# Fitting a nanobody to glutaredoxin-1

The site considered here on glutaredoxin-1 mixes acidic and basic side chains with aromatic rings, and spans both helices and loops. Such a surface poses a chemical problem: every polar group that a binder covers loses water and needs a suitable partner in exchange, while the nonpolar parts need a close fit.

Target sequence: MTITIYGRDNCSYCKRAVELAKQLKGHGYGDYEYIDITSAGINKETLSNLVGKPVDTIPQIFIHGEHIGGYTEFAALVSTL

Starting nanobody: QVQLQESGGGSVQAGGSLRLSCVASGSSSPFIFMDWYRQAPGKQRELVAGIDVDGITLYGDFVKGRFTISRDNAKNTVYLQMDSLKPEDTAVYYCAAVKSPNPGDDYDYWGHGTQVTVSS

Predicted structure:
């Protein structure tokens, strides 16, 4: 399964989400992909379209193309391992 | 006027131990995150360990059980116990904190760092 994180470098929750994704690699998940929204030119409207609903926070996490949520939802998922 | 001050760095032989402290001043309420980062020469800064307001911890994948983060709320202090140190742990270690969460914002406060040097 592929983990995709939309985030940016100056973001505490994004940095923590990357560490959570690294932990999942040893539990049947593949490498994570990090998309820096600033470099990619992704604003909040574009990110909301990618998610399929209004979002105004980062990070936003997808696993195998499915939107998991932000940091809180991702951390909860990781804690169930 | 919150300030973070790291201490406890120094030089140690491989296999040795160090305990870092980060004291927060100028705040009467707990931080959402109090985290340790490190930066080695020529490398990007990386998360070592973190602890949230509920005491839930997070460790960088390279830690592999060698480090333990803890906090003492009465002293506004977070600690990083580093055991089984390796030369690749040589870096400047920084304390960072989030007080008011705006998801997507960076840490609100950073310390000045403390040097850790591990010799072969």
């Amino acid at each position: 399964m592929t983990i995709t994180i939309y985030g940016r470098d100056n973001c505490s929750y994004c940095k923590r989400a990357v560490e959570l994704a690294k932990q999942l690699k040893g539990h049947g998940y593949g490498d994570y992909e990090y998309i820096d929204i600033t470099s990619a030119g992704i604003n909040k409207e574009t990110l909301s379209n990618l998610v399929g609903k209004p979002v105004d926070t980062i990070p936003q996490i997808f696993i195998h193309g499915e939107h998991i949520g932000g940091y809180t939802e991702f951390a909860a998922l990781v804690s169930t391992l | 006027q919150v300030q973070l001050q790291e201490s406890g760095g120094g030089s140690v032989q491989a296999g040795g131990s160090l305990r870092l402290s980060c004291v927060a001043s100028g705040s009467s309420s707990p931080f959402i995150f109090m985290d340790w980062y490190r930066q080695a020469p020529g490398k990007q800064r990386e998360l070592v360990a973190g602890i949230d307001v509920d005491g839930i911890t997070l460790y960088g994948d390279f830690v592999k059980g060698r480090f333990t983060i803890s906090r003492d709320n009465a002293k506004n202090t977070v600690y990083l116990q580093m055991d089984s140190l390796k030369p690749e742990d040589t870096a400047v270690y920084y304390c960072a904190a989030v007080k008011s969460p705006n998801p997507g914002d960076d840490y609100d406060y950073w310390g000045h760092g403390t040097q850790v040097t591990v010799s072969s």

Residues are numbered sequentially along each chain, not by an antibody scheme. All structures and binding outcomes below are predictions from modelled interfaces, not measurements.

In the starting model, the binder's CDR1 and CDR2 faced the target helix carrying Y13, R16, E19 and Q23. CDR3 reached target S12 and K15 and the loop residues R8, N10 and T57. Each round altered the current lead, initially this starting design, and was compared with it.

## Round 1: Y59D

Binder Y59, in CDR2, formed a backbone hydrogen bond with target Q23. With Y59D, the binder was predicted to bind much as before, and the change was not kept. The aspartate only grazed target E19 and Q23, while binder F33 gained contact with target Y71. Either the lost bond mattered little or the new packing offset it.

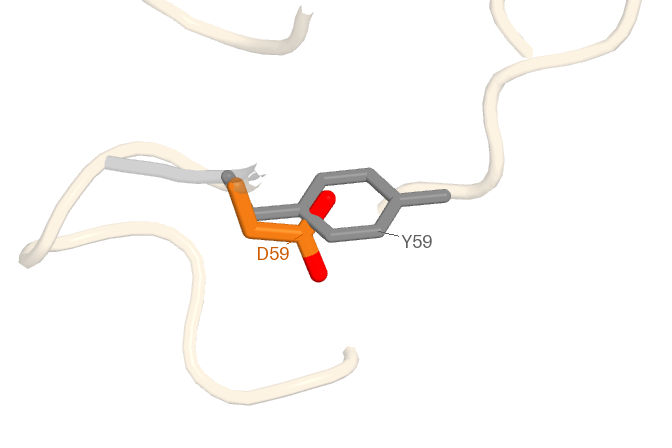
Y59D, with no target residue near enough to draw; close-ups show the old side chain in gray, the new in orange and target residues in blue. Throughout, dashed lines are the polar contacts of just the one model drawn; the discussion ignores those that don't recur across predictions.

## Round 2: D52S

Binder D52, in CDR2, lay just within reach of target R16. As long as it carried D52S, the binder was expected to underperform the current lead. No reliable pose emerged. Such slight contact does not explain the loss, although the carboxylate may have attracted the arginine from a distance or supported its own loop.

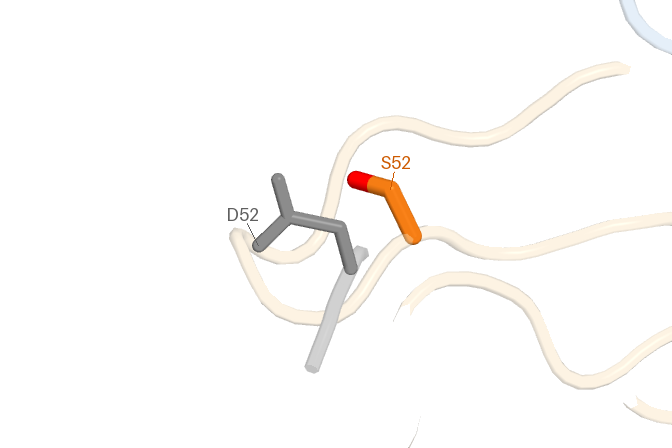
D52S, with no target residue close enough to be shown.

## Round 3: L58Y

Binder L58, in CDR2, rested against target R16 and E19. All told, the L58Y variant bound more weakly in the prediction, and it could not be placed with confidence. Leucine can nestle against the carbon stems of charged side chains, where a larger, rigid ring may have lacked room.

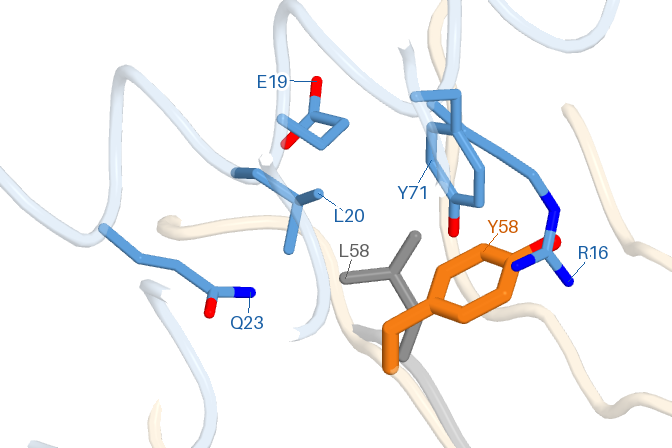
L58Y laid onto the earlier pose, with target R16, E19, L20, Q23 and Y71.

## Round 4: D52I+V98A

Binder D52 skirted target R16, and V98, in CDR3, lightly brushed target S12. The model indicated that D52I+V98A greatly weakened the interface, leaving no dependable pose. Removing a charge near the arginine and trimming the base of CDR3 could each have contributed, but their shares could not be separated.

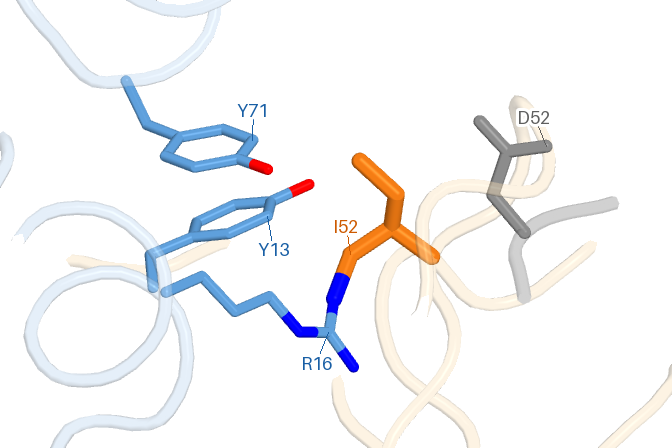
D52I, with target Y13, R16 and Y71.

## Round 5: G104N

Binder G104, in CDR3, made a backbone hydrogen bond with target R8. After G104N, the binder was predicted to bind more tightly, and it became the current lead.

The asparagine kept the bond with R8, hydrogen-bonded to the backbone of target D56 and I58, and lay against I58. An amide can both donate and accept hydrogen bonds, which suits an exposed loop backbone. These additions apparently outweighed the loss of a salt bridge between binder D105 and target R8.

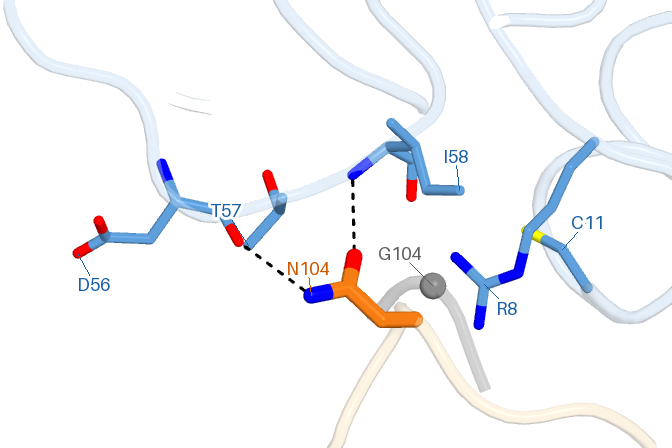
G104N, with target R8, C11, D56, T57 and I58.

## Round 6: N104S+Y107P

Binder N104 engaged target R8, D56 and I58, while Y107, also in CDR3, leaned on target S12. For the modelled complex, N104S+Y107P was a strongly affinity-reducing change, and the pose became uncertain. Serine may have been too short to reach the target backbone, and proline both removed a ring and constrained the loop. Either could have been responsible.

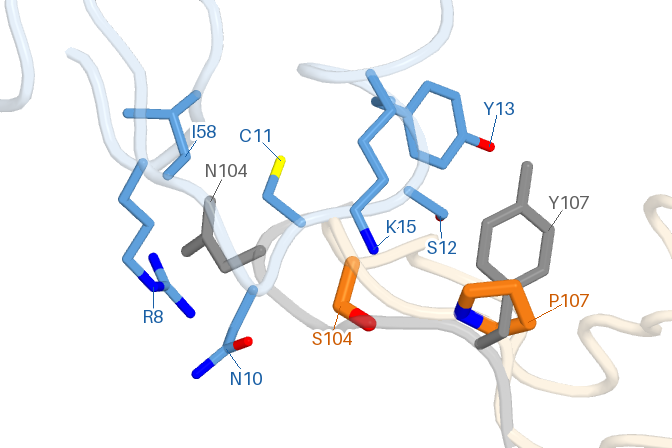
N104S+Y107P laid onto the earlier pose, with target R8, N10, C11, S12, Y13, K15 and I58.

## Round 7: G50A+D106N

Binder G50, in CDR2, sat at the fringe of target R16. D106, in CDR3, formed a salt bridge with target K15 and met N10 through packing and a hydrogen bond between backbones. With G50A+D106N, the binder was expected to bind far less avidly, and no convincing arrangement was found. Crowding near R16, loss of the charge facing K15, or both might account for this.

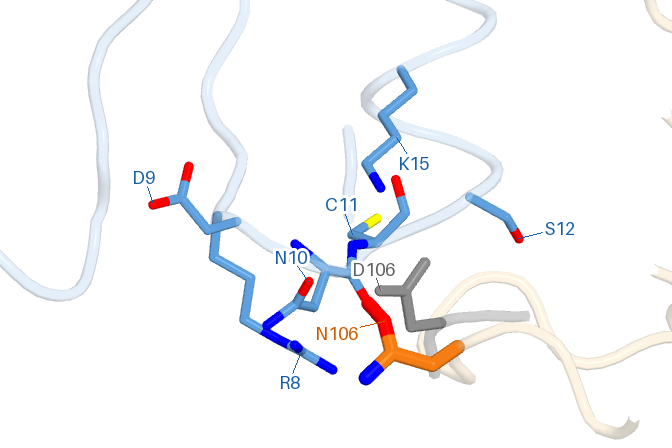
D106N, with target R8, D9, N10, C11, S12 and K15.

## Round 8: D35E+N104S

Binder D35, in CDR1, formed a salt bridge with target R16, and N104 bonded to R8 and the loop around I58. With D35E+N104S included, the binder was predicted to fall far short of the current lead. Its placement was unresolved. Glutamate preserved the charge but may have displaced it, and serine again shortened position 104. Neither change was tested alone.

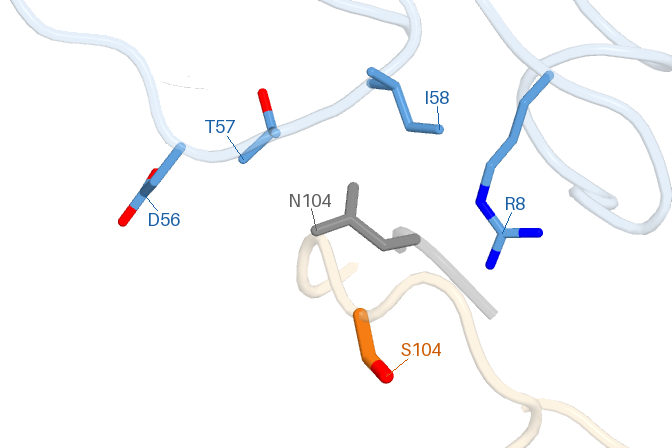
N104S, with target R8, D56, T57 and I58.

## Round 9: F33R

Binder F33, in CDR1, lay against target Y13 and R16. The F33R variant bound much more weakly in the calculation and had no trustworthy pose. A positive charge in place of a nonpolar ring would probably have repelled R16 and been costly to bury.

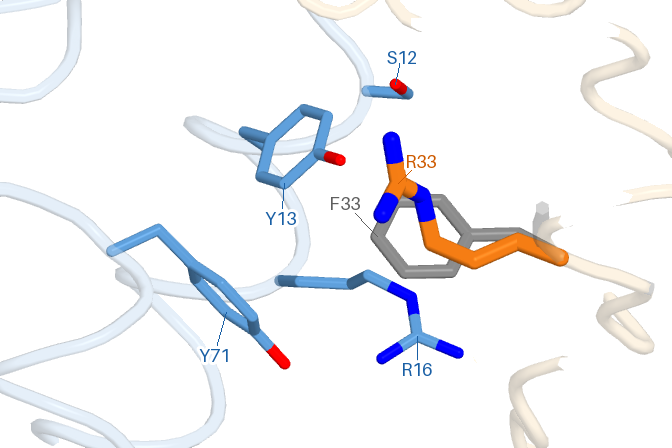
F33R laid onto the earlier pose, with target S12, Y13, R16 and Y71.

## Round 10: D35L

Binder D35 paired its negative charge with target R16. According to the model, D35L weakened the interface severely, and the binder found no well-defined position. Leucine is similar in size to aspartate but cannot form a salt bridge, so the arginine was probably left without its partner.

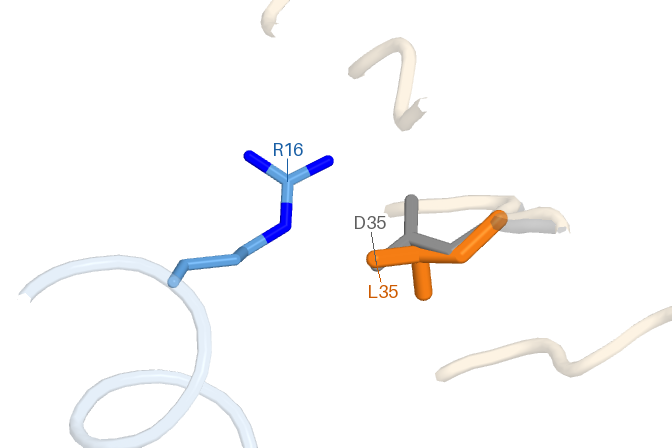
D35L laid onto the earlier pose, with target R16.

## Round 11: D106Q

Binder D106 contacted target N10 and paired with K15. After D106Q, the binder was predicted to bind about as before, and the current lead stayed. The pose was different, however, with glutamine only grazing target Y13. The tie therefore did not show that the salt bridge was dispensable in the original arrangement.

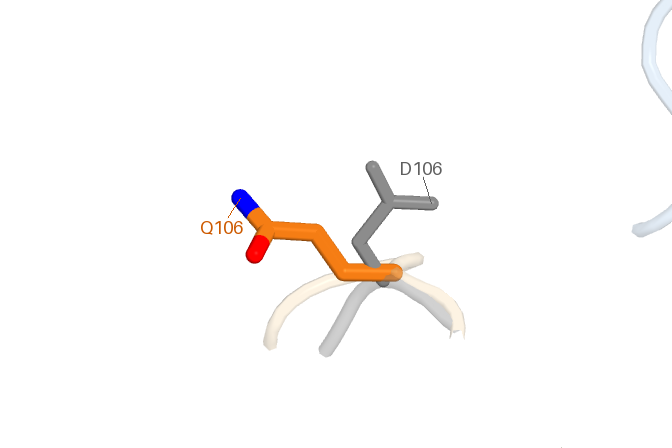
D106Q, with the old binder laid onto the new pose and no target residue near enough to draw.

## Round 12: D106L

The same binder aspartate, beside target N10 and K15, was next replaced by leucine. In the computed complex, D106L reduced affinity sharply and gave no credible pose. Leucine offered no polar group to these neighbours and, unlike glutamine, apparently supported no alternative arrangement.

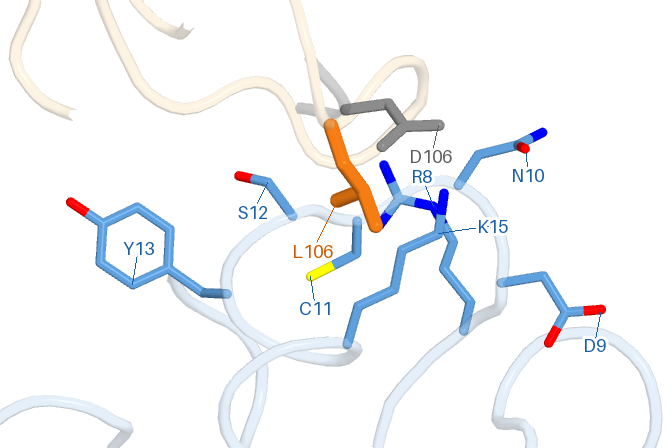
D106L laid onto the earlier pose, with target R8, D9, N10, C11, S12, Y13 and K15.

## Round 13: Y59T+D105S

Binder Y59 made a backbone hydrogen bond with target Q23. D105, in CDR3, held target S12 through backbone hydrogen bonds. With Y59T+D105S, the binder was predicted to bind more avidly, and both changes entered the current lead.

Both new residues kept those bonds. Binder framework residue L47 gained contact with target R16, while binder D106 lost its backbone bond to target N10. Having already lost its salt bridge, D105 may have carried a charge that was costly to strip of water, though this round could not apportion the gain.

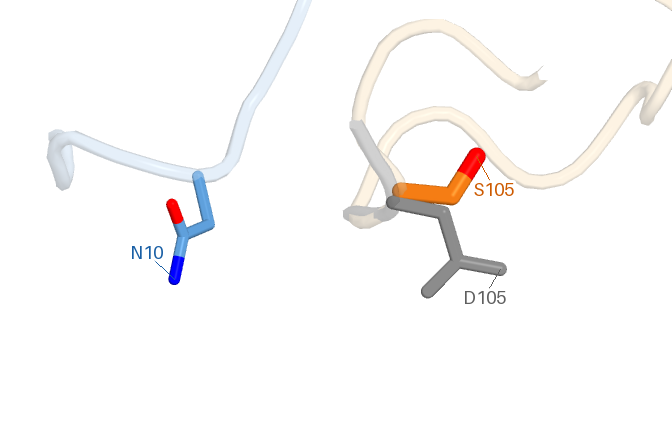
D105S, with target N10.

## Round 14: F33L

Binder F33 now touched target Y13, R16 and Y71. Carrying F33L, the binder was expected to outbind the current lead, which it replaced.

Leucine kept Y13 and R16 but gave up Y71. Elsewhere, binder framework residue D61 came against target Q23, and binder N104 against target T57. A smaller side chain that was still nonpolar may have let the surfaces settle together more closely.

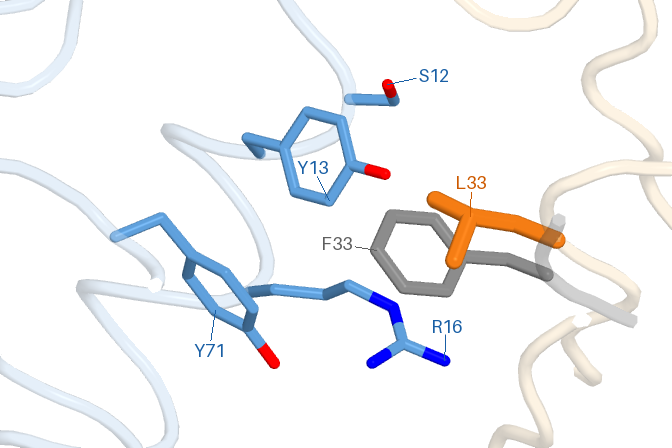
F33L, with target S12, Y13, R16 and Y71.

## Round 15: T59Y

Binder T59 formed the backbone hydrogen bond with target Q23. All told, the T59Y variant bound about equally well in the prediction, so threonine stayed. Tyrosine preserved the bond, although binder L47 lost contact with target E19. This reversal suggested that D105S had supplied most of the gain in round 13, with the caveat that F33L was now present too.

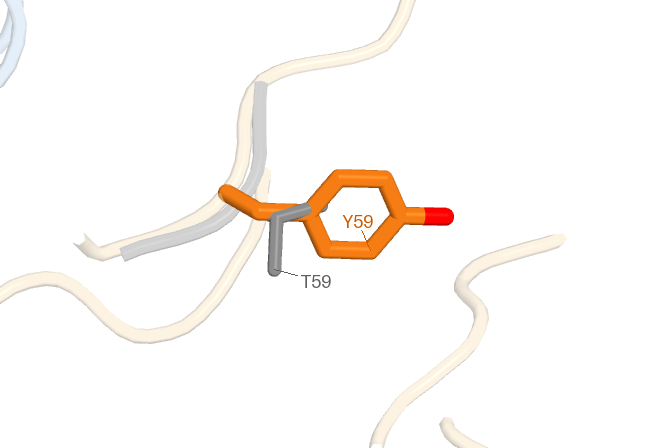
T59Y, with no target residue close enough to be shown.

## Round 16: G50N

Binder G50 had only marginal contact with target R16. The model indicated that G50N greatly weakened the interface, and no pose was reliable. Glycine may have left room that the arginine or the binder's own fold required. That reading also fitted round 7, where alanine occupied this position.

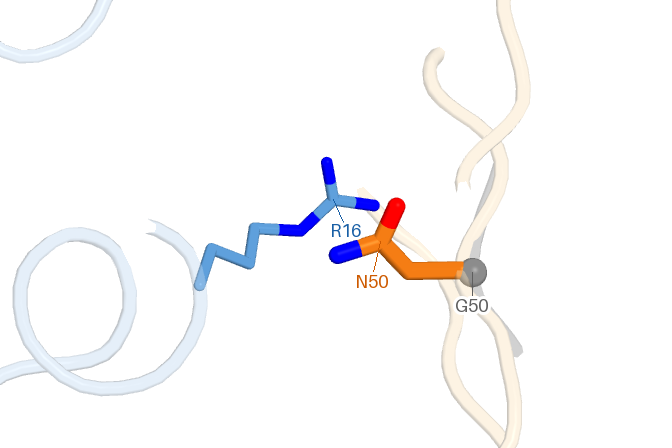
G50N laid onto the earlier pose, with target R16.

## Round 17: D52T+V98G

Binder D52 and V98 made glancing contact with target R16 and S12, respectively. After D52T+V98G, the binder was predicted to bind far more loosely, with its position uncertain. As in round 4, a charge was removed and the base of CDR3 was pared down. The sparse contacts did not explain so large a loss, which may have reflected loop support.

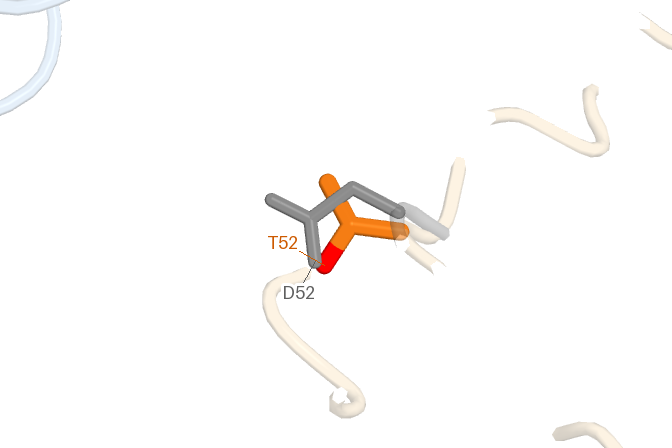
D52T laid onto the earlier pose, with no target residue near enough to draw.

## Round 18: L33S

Binder L33 sat against target Y13 and R16. For the modelled complex, L33S was a strongly affinity-reducing change that left no secure pose. Serine probably supplied too little nonpolar surface to cover the tyrosine ring and the arginine stem. Shrinking this side chain evidently helped only while enough of that surface remained.

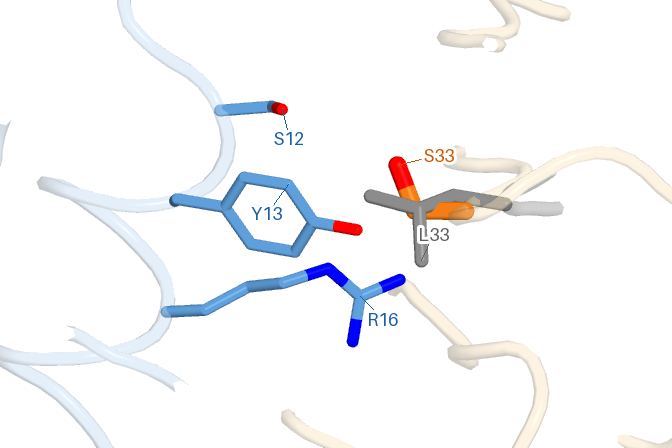
L33S, with target S12, Y13 and R16.

## Round 19: D52V+Y107P

Binder D52 bordered target R16, and Y107 rested on target S12. With D52V+Y107P, the binder was expected to bind much less avidly, and it could not be positioned convincingly. Loss of the acid and proline's restriction of CDR3 were both plausible causes, but neither was isolated.

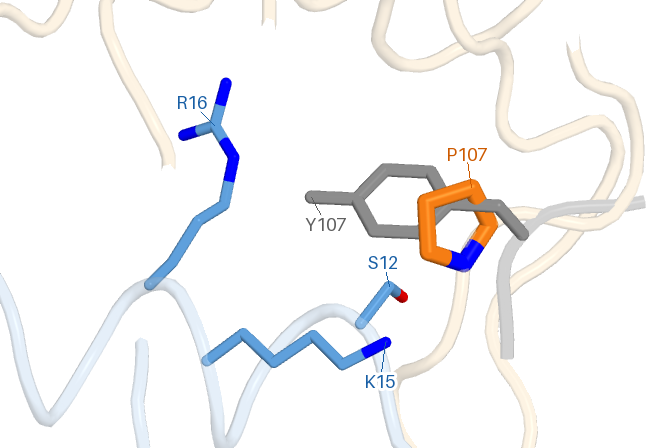
Y107P laid onto the earlier pose, with target S12, K15 and R16.

## The resulting design

The best design came from round 14 and carried F33L+Y59T+G104N+D105S. It was predicted to bind far better than the starting nanobody, with moderate confidence in the modelled interface.

Final sequence: QVQLQESGGGSVQAGGSLRLSCVASGSSSPFILMDWYRQAPGKQRELVAGIDVDGITLTGDFVKGRFTISRDNAKNTVYLQMDSLKPEDTAVYYCAAVKSPNPNSDYDYWGHGTQVTVSS

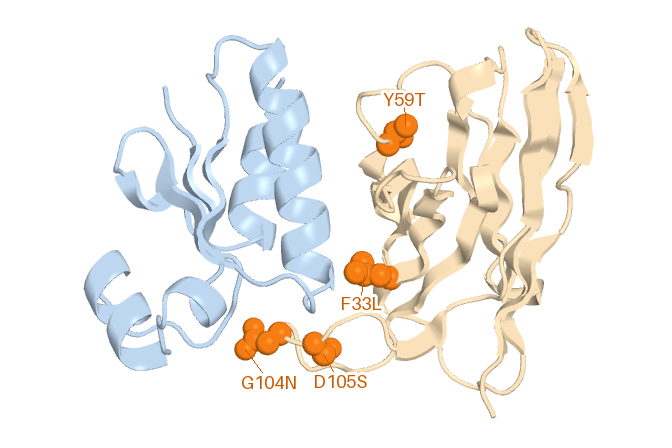
The whole final complex, with the target in pale blue, the binder in pale orange and side chains that differ from the start as orange spheres.

## What this target wants from a binder

The predictions favored surrounding target R16 with both charge and nonpolar surface. Binder D35 supplied the salt bridge, while leucines at 33, 47 and 58 packed around the arginine. Position 33, which also covered target Y13, did best with a medium-sized nonpolar side chain, and 58 preferred leucine to tyrosine.

In CDR3, the models favored asparagine at 104 to bond with the backbone of target D56 and I58, and probably a small, neutral serine at 105 beside target S12. Binder D106 paired with target K15, and its only tolerated replacement came with a different pose. P103 and Y107 added packing against target T57 and S12. Position 59, near target Q23, was comparatively permissive.

The predictions argued against arginine or serine at binder position 33, leucine at 35 or 106, and added bulk at 50. They also favored keeping D52, since every variant lacking it fared worse despite its slight contact with the target. D35E, N104S, Y107P and smaller residues at 98 appeared only in unfavorable pairs, so they warranted caution without being individually to blame.